Mutational analysis of a minibinder against a SnoaL-like domain-containing protein

The target is a SnoaL-like domain-containing protein from Pseudomonadota.

Target sequence: MSDAVTDYDHLLRSNLNRVFNERDPAKREAAIAELFVETPVMFEPTDIVQGRDAISQVAGQLLQKFGADFAFVPIATAVGHHGLARLAWQAGPRGGPVAVTGADVAEIVDGRIARLWVLLDPPT

Starting minibinder sequence: PTAEDYLKAFKEFSKFLKDVLKENKRLRKDPKAKPTDIFAPGVVHGLILIVLFYYRKFRRLKRAQ

Modelled complex:
């Protein structure tokens, strides 16, 4: 029922654009409150980021230090079903060379991200 | 992108990494700093990977010339 109406592509693109590309911490935190459960977990290759505030802080640190043009850009439509979804993306300075590609894999509960795995593709 | 584009990106992100490491070292010594002021290990690791990726792309394109 709630899974049948979940727009996985919209949810995961909104996460990239309104959280991980959002440099204004107030806007980013409002988006996190809309898009994530109350106690989310984000799994990165070398870290586990627990809670809405910690996710906002990591996103802010990335954007602060990776340069003003750094962005995550979806490279395909997300696919998902039964509360699991995947969105492929690339990241790097806009107009510059792609730094990294990867995917977000998310567990969705009641239309919100509960757990988020950030998967990085190996260098080619 | 050209080899020169990757070299430029490598130099830029190497500076970002150096600045983050320097700032974290300073903050660890600062009695006023909060733990949340220190850049997270994932951010540091991400910068290292980006720097290595750009350098490897640069080297690959140079060797093909």
């Amino acid at each position: 029922m709630s899974d049948a109406v979940t727009d996985y592509d919209h949810l995961l693109r909104s996460n990239l654009n309104r959280v991980f590309n959002e440099r204004d911490p107030a806007k980013r935190e409002a988006a996190i409150a809309e898009l994530f459960v109350e106690t989310p977990v984000m799994f990165e290759p070398t870290d586990i980021v627990q809670g809405r505030d910690a996710i906002s802080q990591v996103a802010g640190q990335l954007l602060q230090k990776f340069g003003a043009d750094f962005a995550f850009v979806p490279i395909a439509t997300a696919v998902g079903h039964h509360g699991l979804a995947r969105l492929a993306w690339q990241a790097g300075p806009r107009g510059g060379p792609v730094a990294v590609t990867g995917a977000d894999v998310a567990e969705i509960v009641d239309g919100r991200i509960a757990r988020l795995w950030v998967l990085l593709d190996p260098p080619t | 992108p050209t080899a020169e584009d990757y070299l430029k990106a490598f130099k830029e992100f190497s500076k970002f990494l150096k600045d983050v490491l320097k700032e974290n070292k300073r903050l660890r010594k600062d009695p006023k700093a909060k733990p949340t002021d220190i850049f997270a290990p994932g951010v540091v690791h991400g910068l290292i990977l980006i720097v290595l990726f750009y350098y490897r792309k640069f080297r690959r394109l140079k060797r093909a010339q």

All structures and outcomes described here are computational predictions, not laboratory measurements.

1. The mutation E12R, in the binder's first helix, is predicted to be tolerated, with no clear gain over the starting design. Glu12 has no consistent contact with the target, whereas the positively charged Arg12 forms a salt bridge with target Asp69. Such a pair may be worth little at the edge of an interface, where water competes for both charges. The starting design remains the baseline.

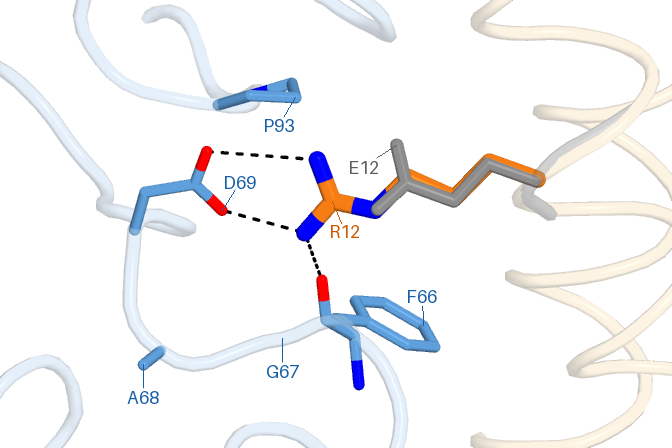
E12R beside target Phe66, Gly67 and Asp69, with the old side chain in gray, the new one in orange and target residues in blue. Only one of the repeated predictions is pictured each time, with dashes for its possible hydrogen bonds; the text goes by what most predictions agree on, which may be fewer bonds.

2. With D5P in the first helix and Y54Q in the second, predicted binding is greatly reduced. Binder Asp5 only grazes target Pro97, but Tyr54 hydrogen-bonds to that residue's backbone and rests against both it and target Ala99. The variant cannot be placed reliably on the target. Proline may disturb the helix, and glutamine lacks the broad face of a ring, but the trial does not separate these effects. Neither mutation is kept.

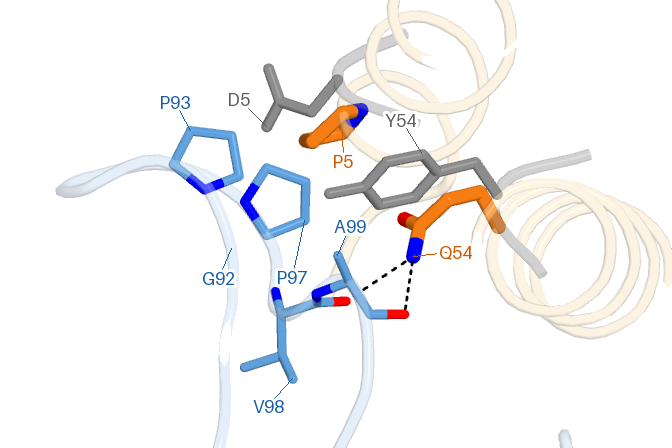
Y54Q and D5P, shown with target Pro93, Pro97, Val98 and Ala99.

3. L52T, in the second helix, is predicted to be advantageous. Leu52 makes no lasting target contact, and Thr52 only brushes target Pro123. The gains appear elsewhere: binder Pro41, His45 and Leu49 now meet target Asp47, Pro45 and Leu120, respectively. The smaller side chain may let the helix settle more closely, so the benefit is probably indirect. This variant becomes the baseline.

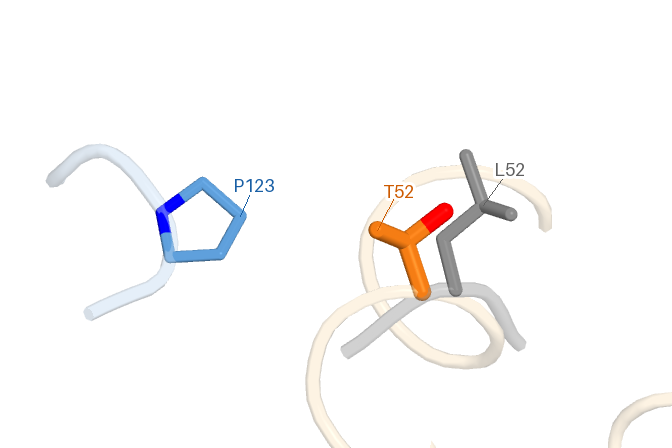
L52T next to target Pro123.

4. T36Y, in the loop between the helices, gives a much lower predicted affinity. In the baseline, the backbone of Thr36 hydrogen-bonds to target Gln61; with tyrosine, no dependable binding arrangement emerges. A backbone bond does not itself require threonine, so the contact does not explain the loss, although the loop in this particular baseline may accommodate a large ring poorly. Thr36 stays.

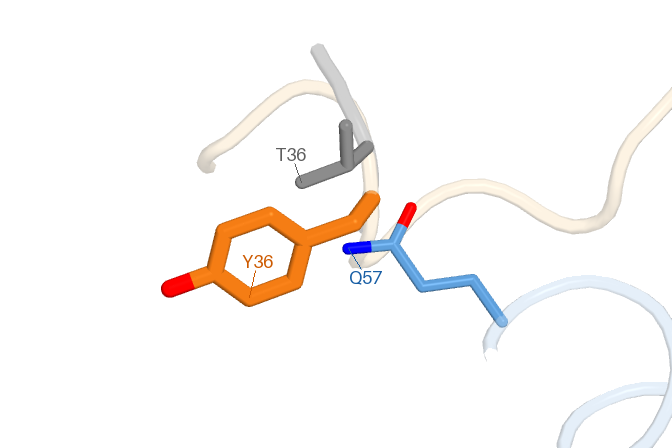
T36Y near target Gln57, with the variant superimposed on the earlier design's pose.

5. The H45L variant is expected to be a far weaker binder. His45, early in the binder's second helix, lies against target Pro45 and Thr46, and the modelled complex becomes uncertain once leucine replaces it. This partly polar target loop may suit a flat, polar side chain better than a branched hydrocarbon. The baseline is retained.

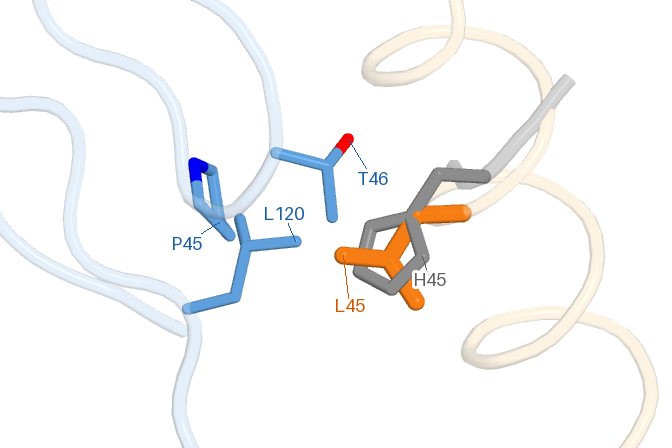
H45L with target Pro45, Thr46 and Leu120.

6. R56Y, further along the second helix, is predicted to be severely damaging. Binder Arg56 leans against target Pro123, while the tyrosine variant has no well-defined position on the target. A flexible, charged side chain may fit beside the target's C-terminus better than a rigid ring, though this contact alone hardly accounts for so large an effect. The mutation is discarded.

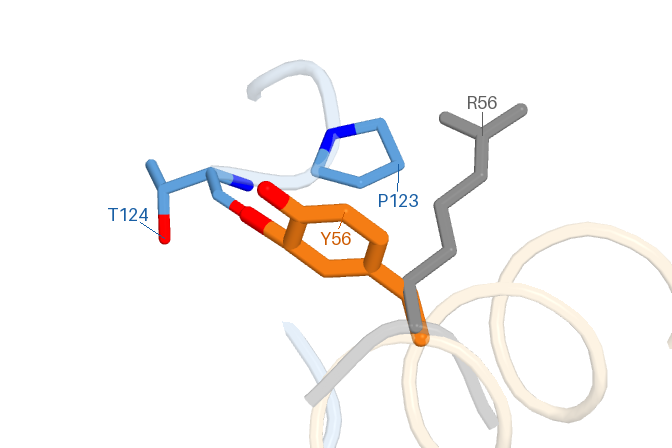
R56Y beside target Pro123 and Thr124.

7. Predicted binding is sharply reduced by F13M in the first helix. Binder Phe13 sits against a hydrophobic cluster formed by target Phe66, Phe70 and Pro93, and with methionine the binder no longer docks convincingly. Because methionine is also nonpolar, the result suggests that the cluster needs the shape and rigidity of an aromatic ring as well. Phe13 is kept.

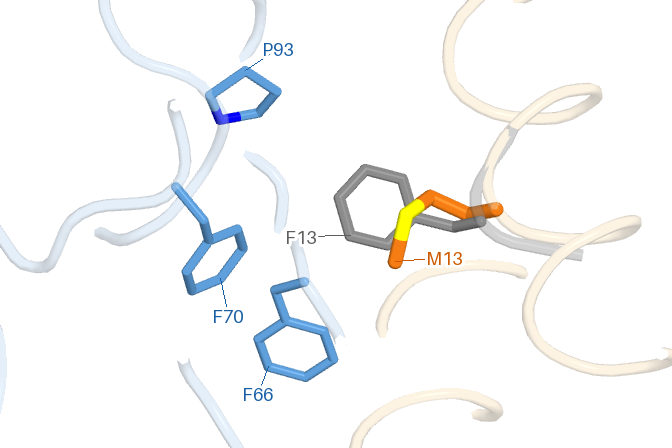
F13M among target Phe66, Phe70 and Pro93.

8. Combining F39W in the loop with V43N in the second helix makes predicted affinity much lower. In the baseline, Phe39 contacts target Gln61 and Lys65, and Val43 contacts target Gln61 and Leu62. The variant yields no trustworthy complex. Tryptophan may crowd this target helix, or asparagine may bury an unpaired amide beside its Leu62; either could be responsible. Both mutations are dropped.

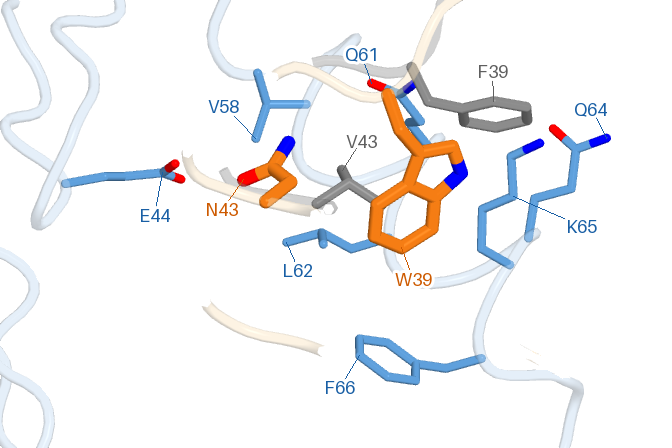
F39W and V43N, shown with target Gln61, Leu62, Lys65 and Phe66.

9. F39V, made alone, is predicted to be highly advantageous. Where Phe39 presses against target Gln61 and Lys65, Val39 makes only light contact with them. Binder Val43 now reaches target Phe66, although binder Leu49 loses its contact with target Leu120. A plausible reading is that a bulky residue at position 39 holds the binder away from the target helix, and a smaller one lets its neighbours move in. F39V joins L52T in the baseline.

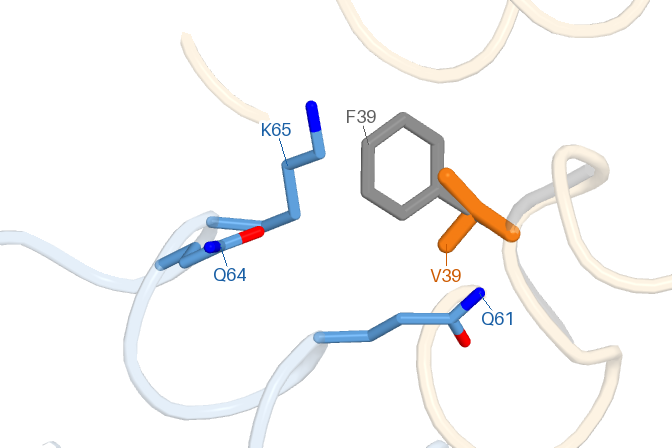
F39V alongside target Gln61, Gln64 and Lys65.

10. With F16W in the first helix, the design is expected to be a much weaker binder. Trp16 touches target Phe66 and Gly67 just as Phe16 does. Elsewhere, binder Thr36 gains contact with target Gln57, and binder Ala9 parts from target Pro97. These small shifts do not explain the size of the loss, though the larger ring may displace the first helix. The baseline stands.

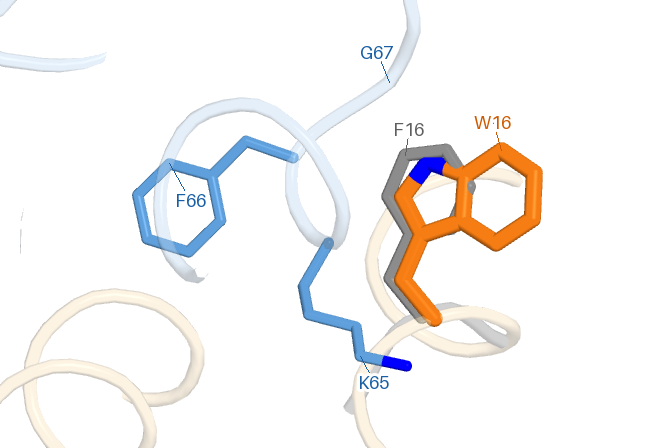
F16W with target Lys65, Phe66 and Gly67.

11. When G46M and F53N are introduced together in the second helix, predicted binding is improved. Gly46 scarcely reaches target Phe66, whereas Met46 extends against both Phe66 and Leu120, apparently filling a hydrophobic gap. Asn53 trades the contacts of Phe53 with target Ala99 and Pro123 for a hydrogen bond to the Ala99 backbone. Binder Leu49 also gains target Leu120 and Pro123, and binder Ile50 gains target Val100, while binder Ala9 loses target Pro97. Neither mutation can be credited alone, and both enter the baseline.

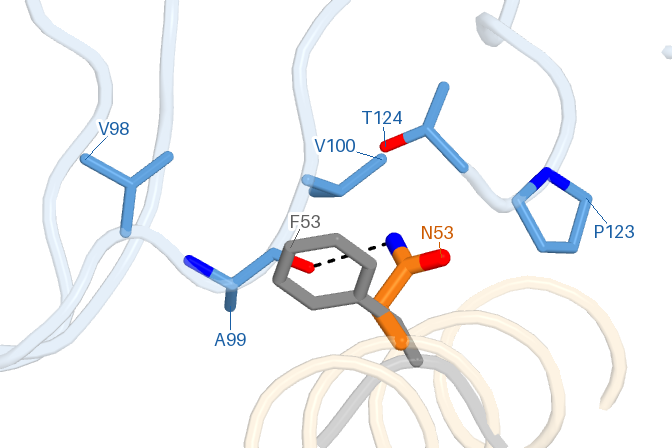
F53N near target Val98, Ala99, Val100 and Pro123.

12. F13V is predicted to be strongly damaging. The short valine keeps none of the steady contacts that Phe13 makes with target Phe66, Phe70 and Pro93. The loss spreads: binder Phe16 leaves target Phe66 and Gly67, and binder Ile50 leaves target Val100. A new contact between binder Arg56 and target Thr124 does not compensate. Taken with F13M, this suggests that the ring anchors the first helix, and the baseline keeps it.

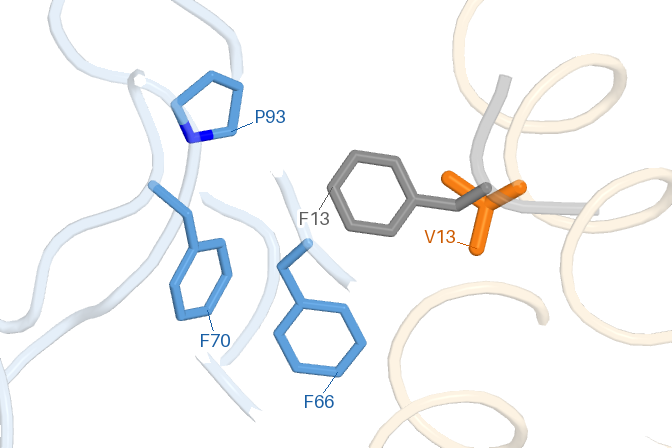
F13V facing target Phe66, Phe70 and Pro93.

13. F13Y leaves predicted binding essentially unchanged. Tyr13 preserves the contacts with target Phe66, Phe70 and Pro93 and adds a hydrogen bond to the Phe66 backbone, while binder Met46 picks up target Leu62. The aromatic ring appears to be what matters; the new bond may only repay the cost of removing water from the hydroxyl. The mutation is not carried forward.

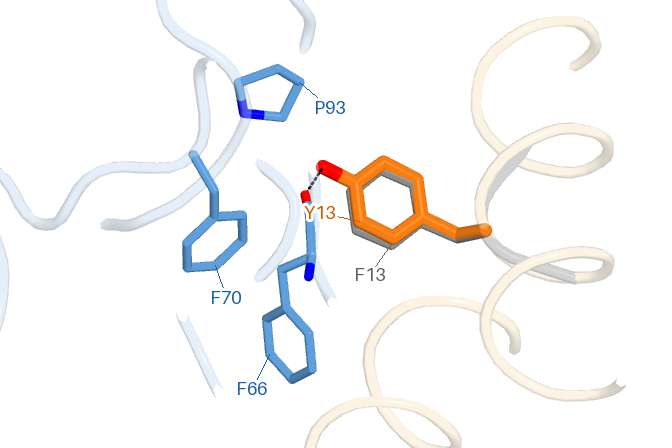
F13Y with target Phe66, Phe70 and Pro93.

14. The pairing of F16I in the first helix with L49V in the second is predicted to be tolerated. Unlike Phe16, which rests on target Phe66 and Gly67, Ile16 only skims Lys65 and Phe66. Val49 keeps target Pro123 but loses Val100 and Leu120. Additions elsewhere may offset these losses: the backbone of binder Thr36 hydrogen-bonds to target Gln61, and binder Met46 reaches target Leu62 and Phe72. With no clear gain, the baseline stays.

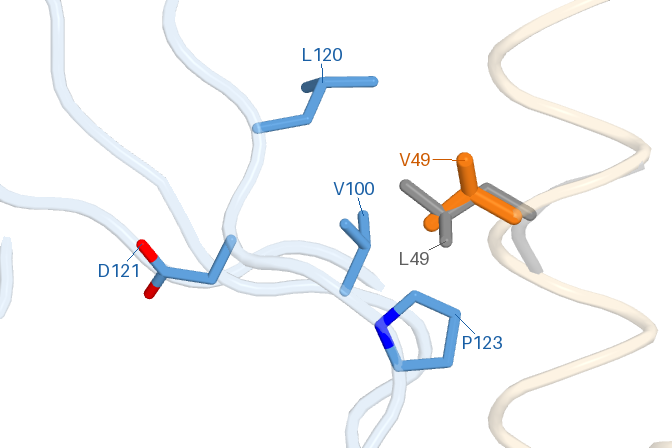
L49V among target Val100, Leu120, Asp121 and Pro123.

15. Predicted affinity is about the same with T36S in the loop and H45N in the second helix. Thr36 contacts target Gln57 and hydrogen-bonds to it through its own backbone, whereas Ser36 has only slight contact with Gln57 and Gln61. Asn45 keeps target Thr46 but loses Pro45, and binder Arg56 gains target Pro123. The contrast with H45L suggests a preference for polarity at binder position 45, although the baseline differs and a second mutation is present. Neither is adopted.

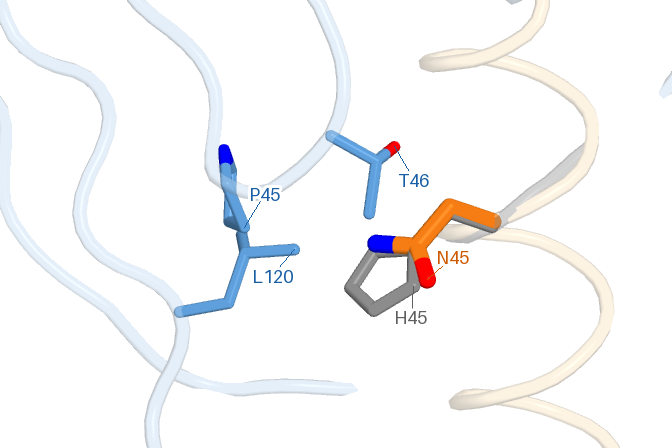
H45N beside target Pro45, Thr46 and Leu120.

16. F16T in the first helix, together with T36Y in the loop, leaves predicted binding roughly unchanged. Thr16 contacts target Lys65 in place of Phe66 and Gly67. Tyr36 lies against target Ala54 and Gln57, and its backbone hydrogen bond moves from Gln57 to Gln61. The predicted damage from T36Y in trial 4 thus seems to depend on context: F16T or the mutations adopted since may make room for the ring. The baseline is retained.

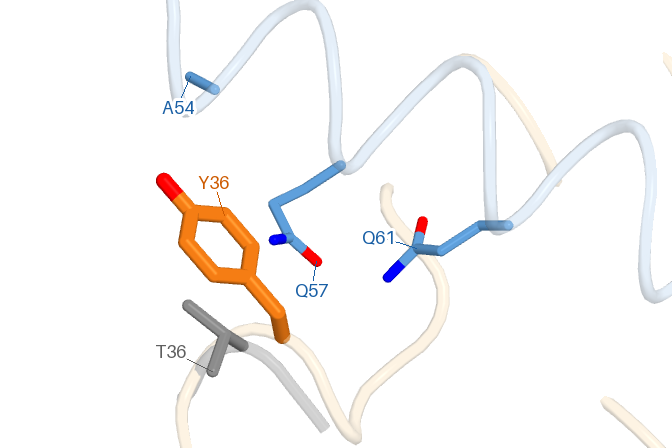
T36Y with target Ala54, Gln57 and Gln61.

The best design is that of trial 11, which carries F39V, G46M, L52T and F53N. Its interface is predicted with confidence, and it is expected to be a far stronger binder than the starting design.

Final sequence: PTAEDYLKAFKEFSKFLKDVLKENKRLRKDPKAKPTDIVAPGVVHMLILIVTNYYRKFRRLKRAQ

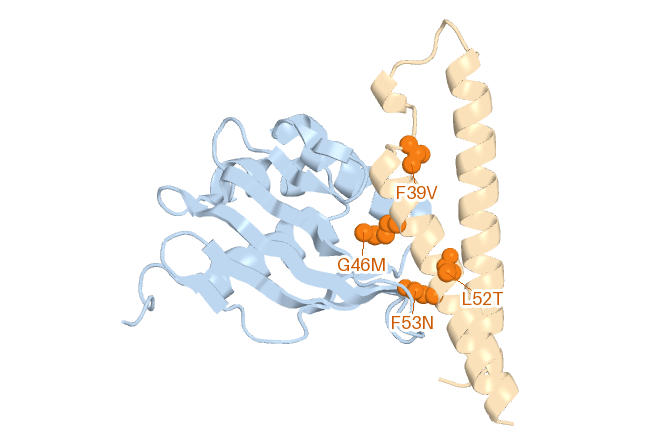
The whole final complex, with the target in pale blue, the binder in pale orange and the side chains that differ from the start as orange spheres.

The predictions favor a binder that covers the hydrophobic surface around target Phe66 and Phe70. Binder position 13 needs an aromatic ring, either phenylalanine or tyrosine. The nonpolar Val43, Met46, Leu47 and Ile50 of the second helix also converge on target Phe66, and with Leu49 they extend the cover to target Leu62, Val100 and Leu120.

Around this core, the favored design makes hydrogen bonds that involve backbone atoms. Binder Asn53, Tyr54 and Arg60 bond to the backbone of target Ala99, Pro97 and Thr124, respectively, while the binder's loop backbone engages target Gln57 and Gln61. Compact side chains are preferred at binder positions 39 and 52, and probably a polar one at 45. Positions 16, 36 and 49 accept some variation, at least in the pairs tried.

The predictions argue against methionine or valine at binder position 13, tryptophan at 16, a bulky ring at 39, leucine at 45 and tyrosine at 56, and against the pairs D5P with Y54Q and F39W with V43N. Tyrosine at 36 is a risk that depends on its surroundings. An added salt bridge or hydrogen bond does not by itself raise predicted affinity; a close fit across the hydrophobic surface appears to matter more.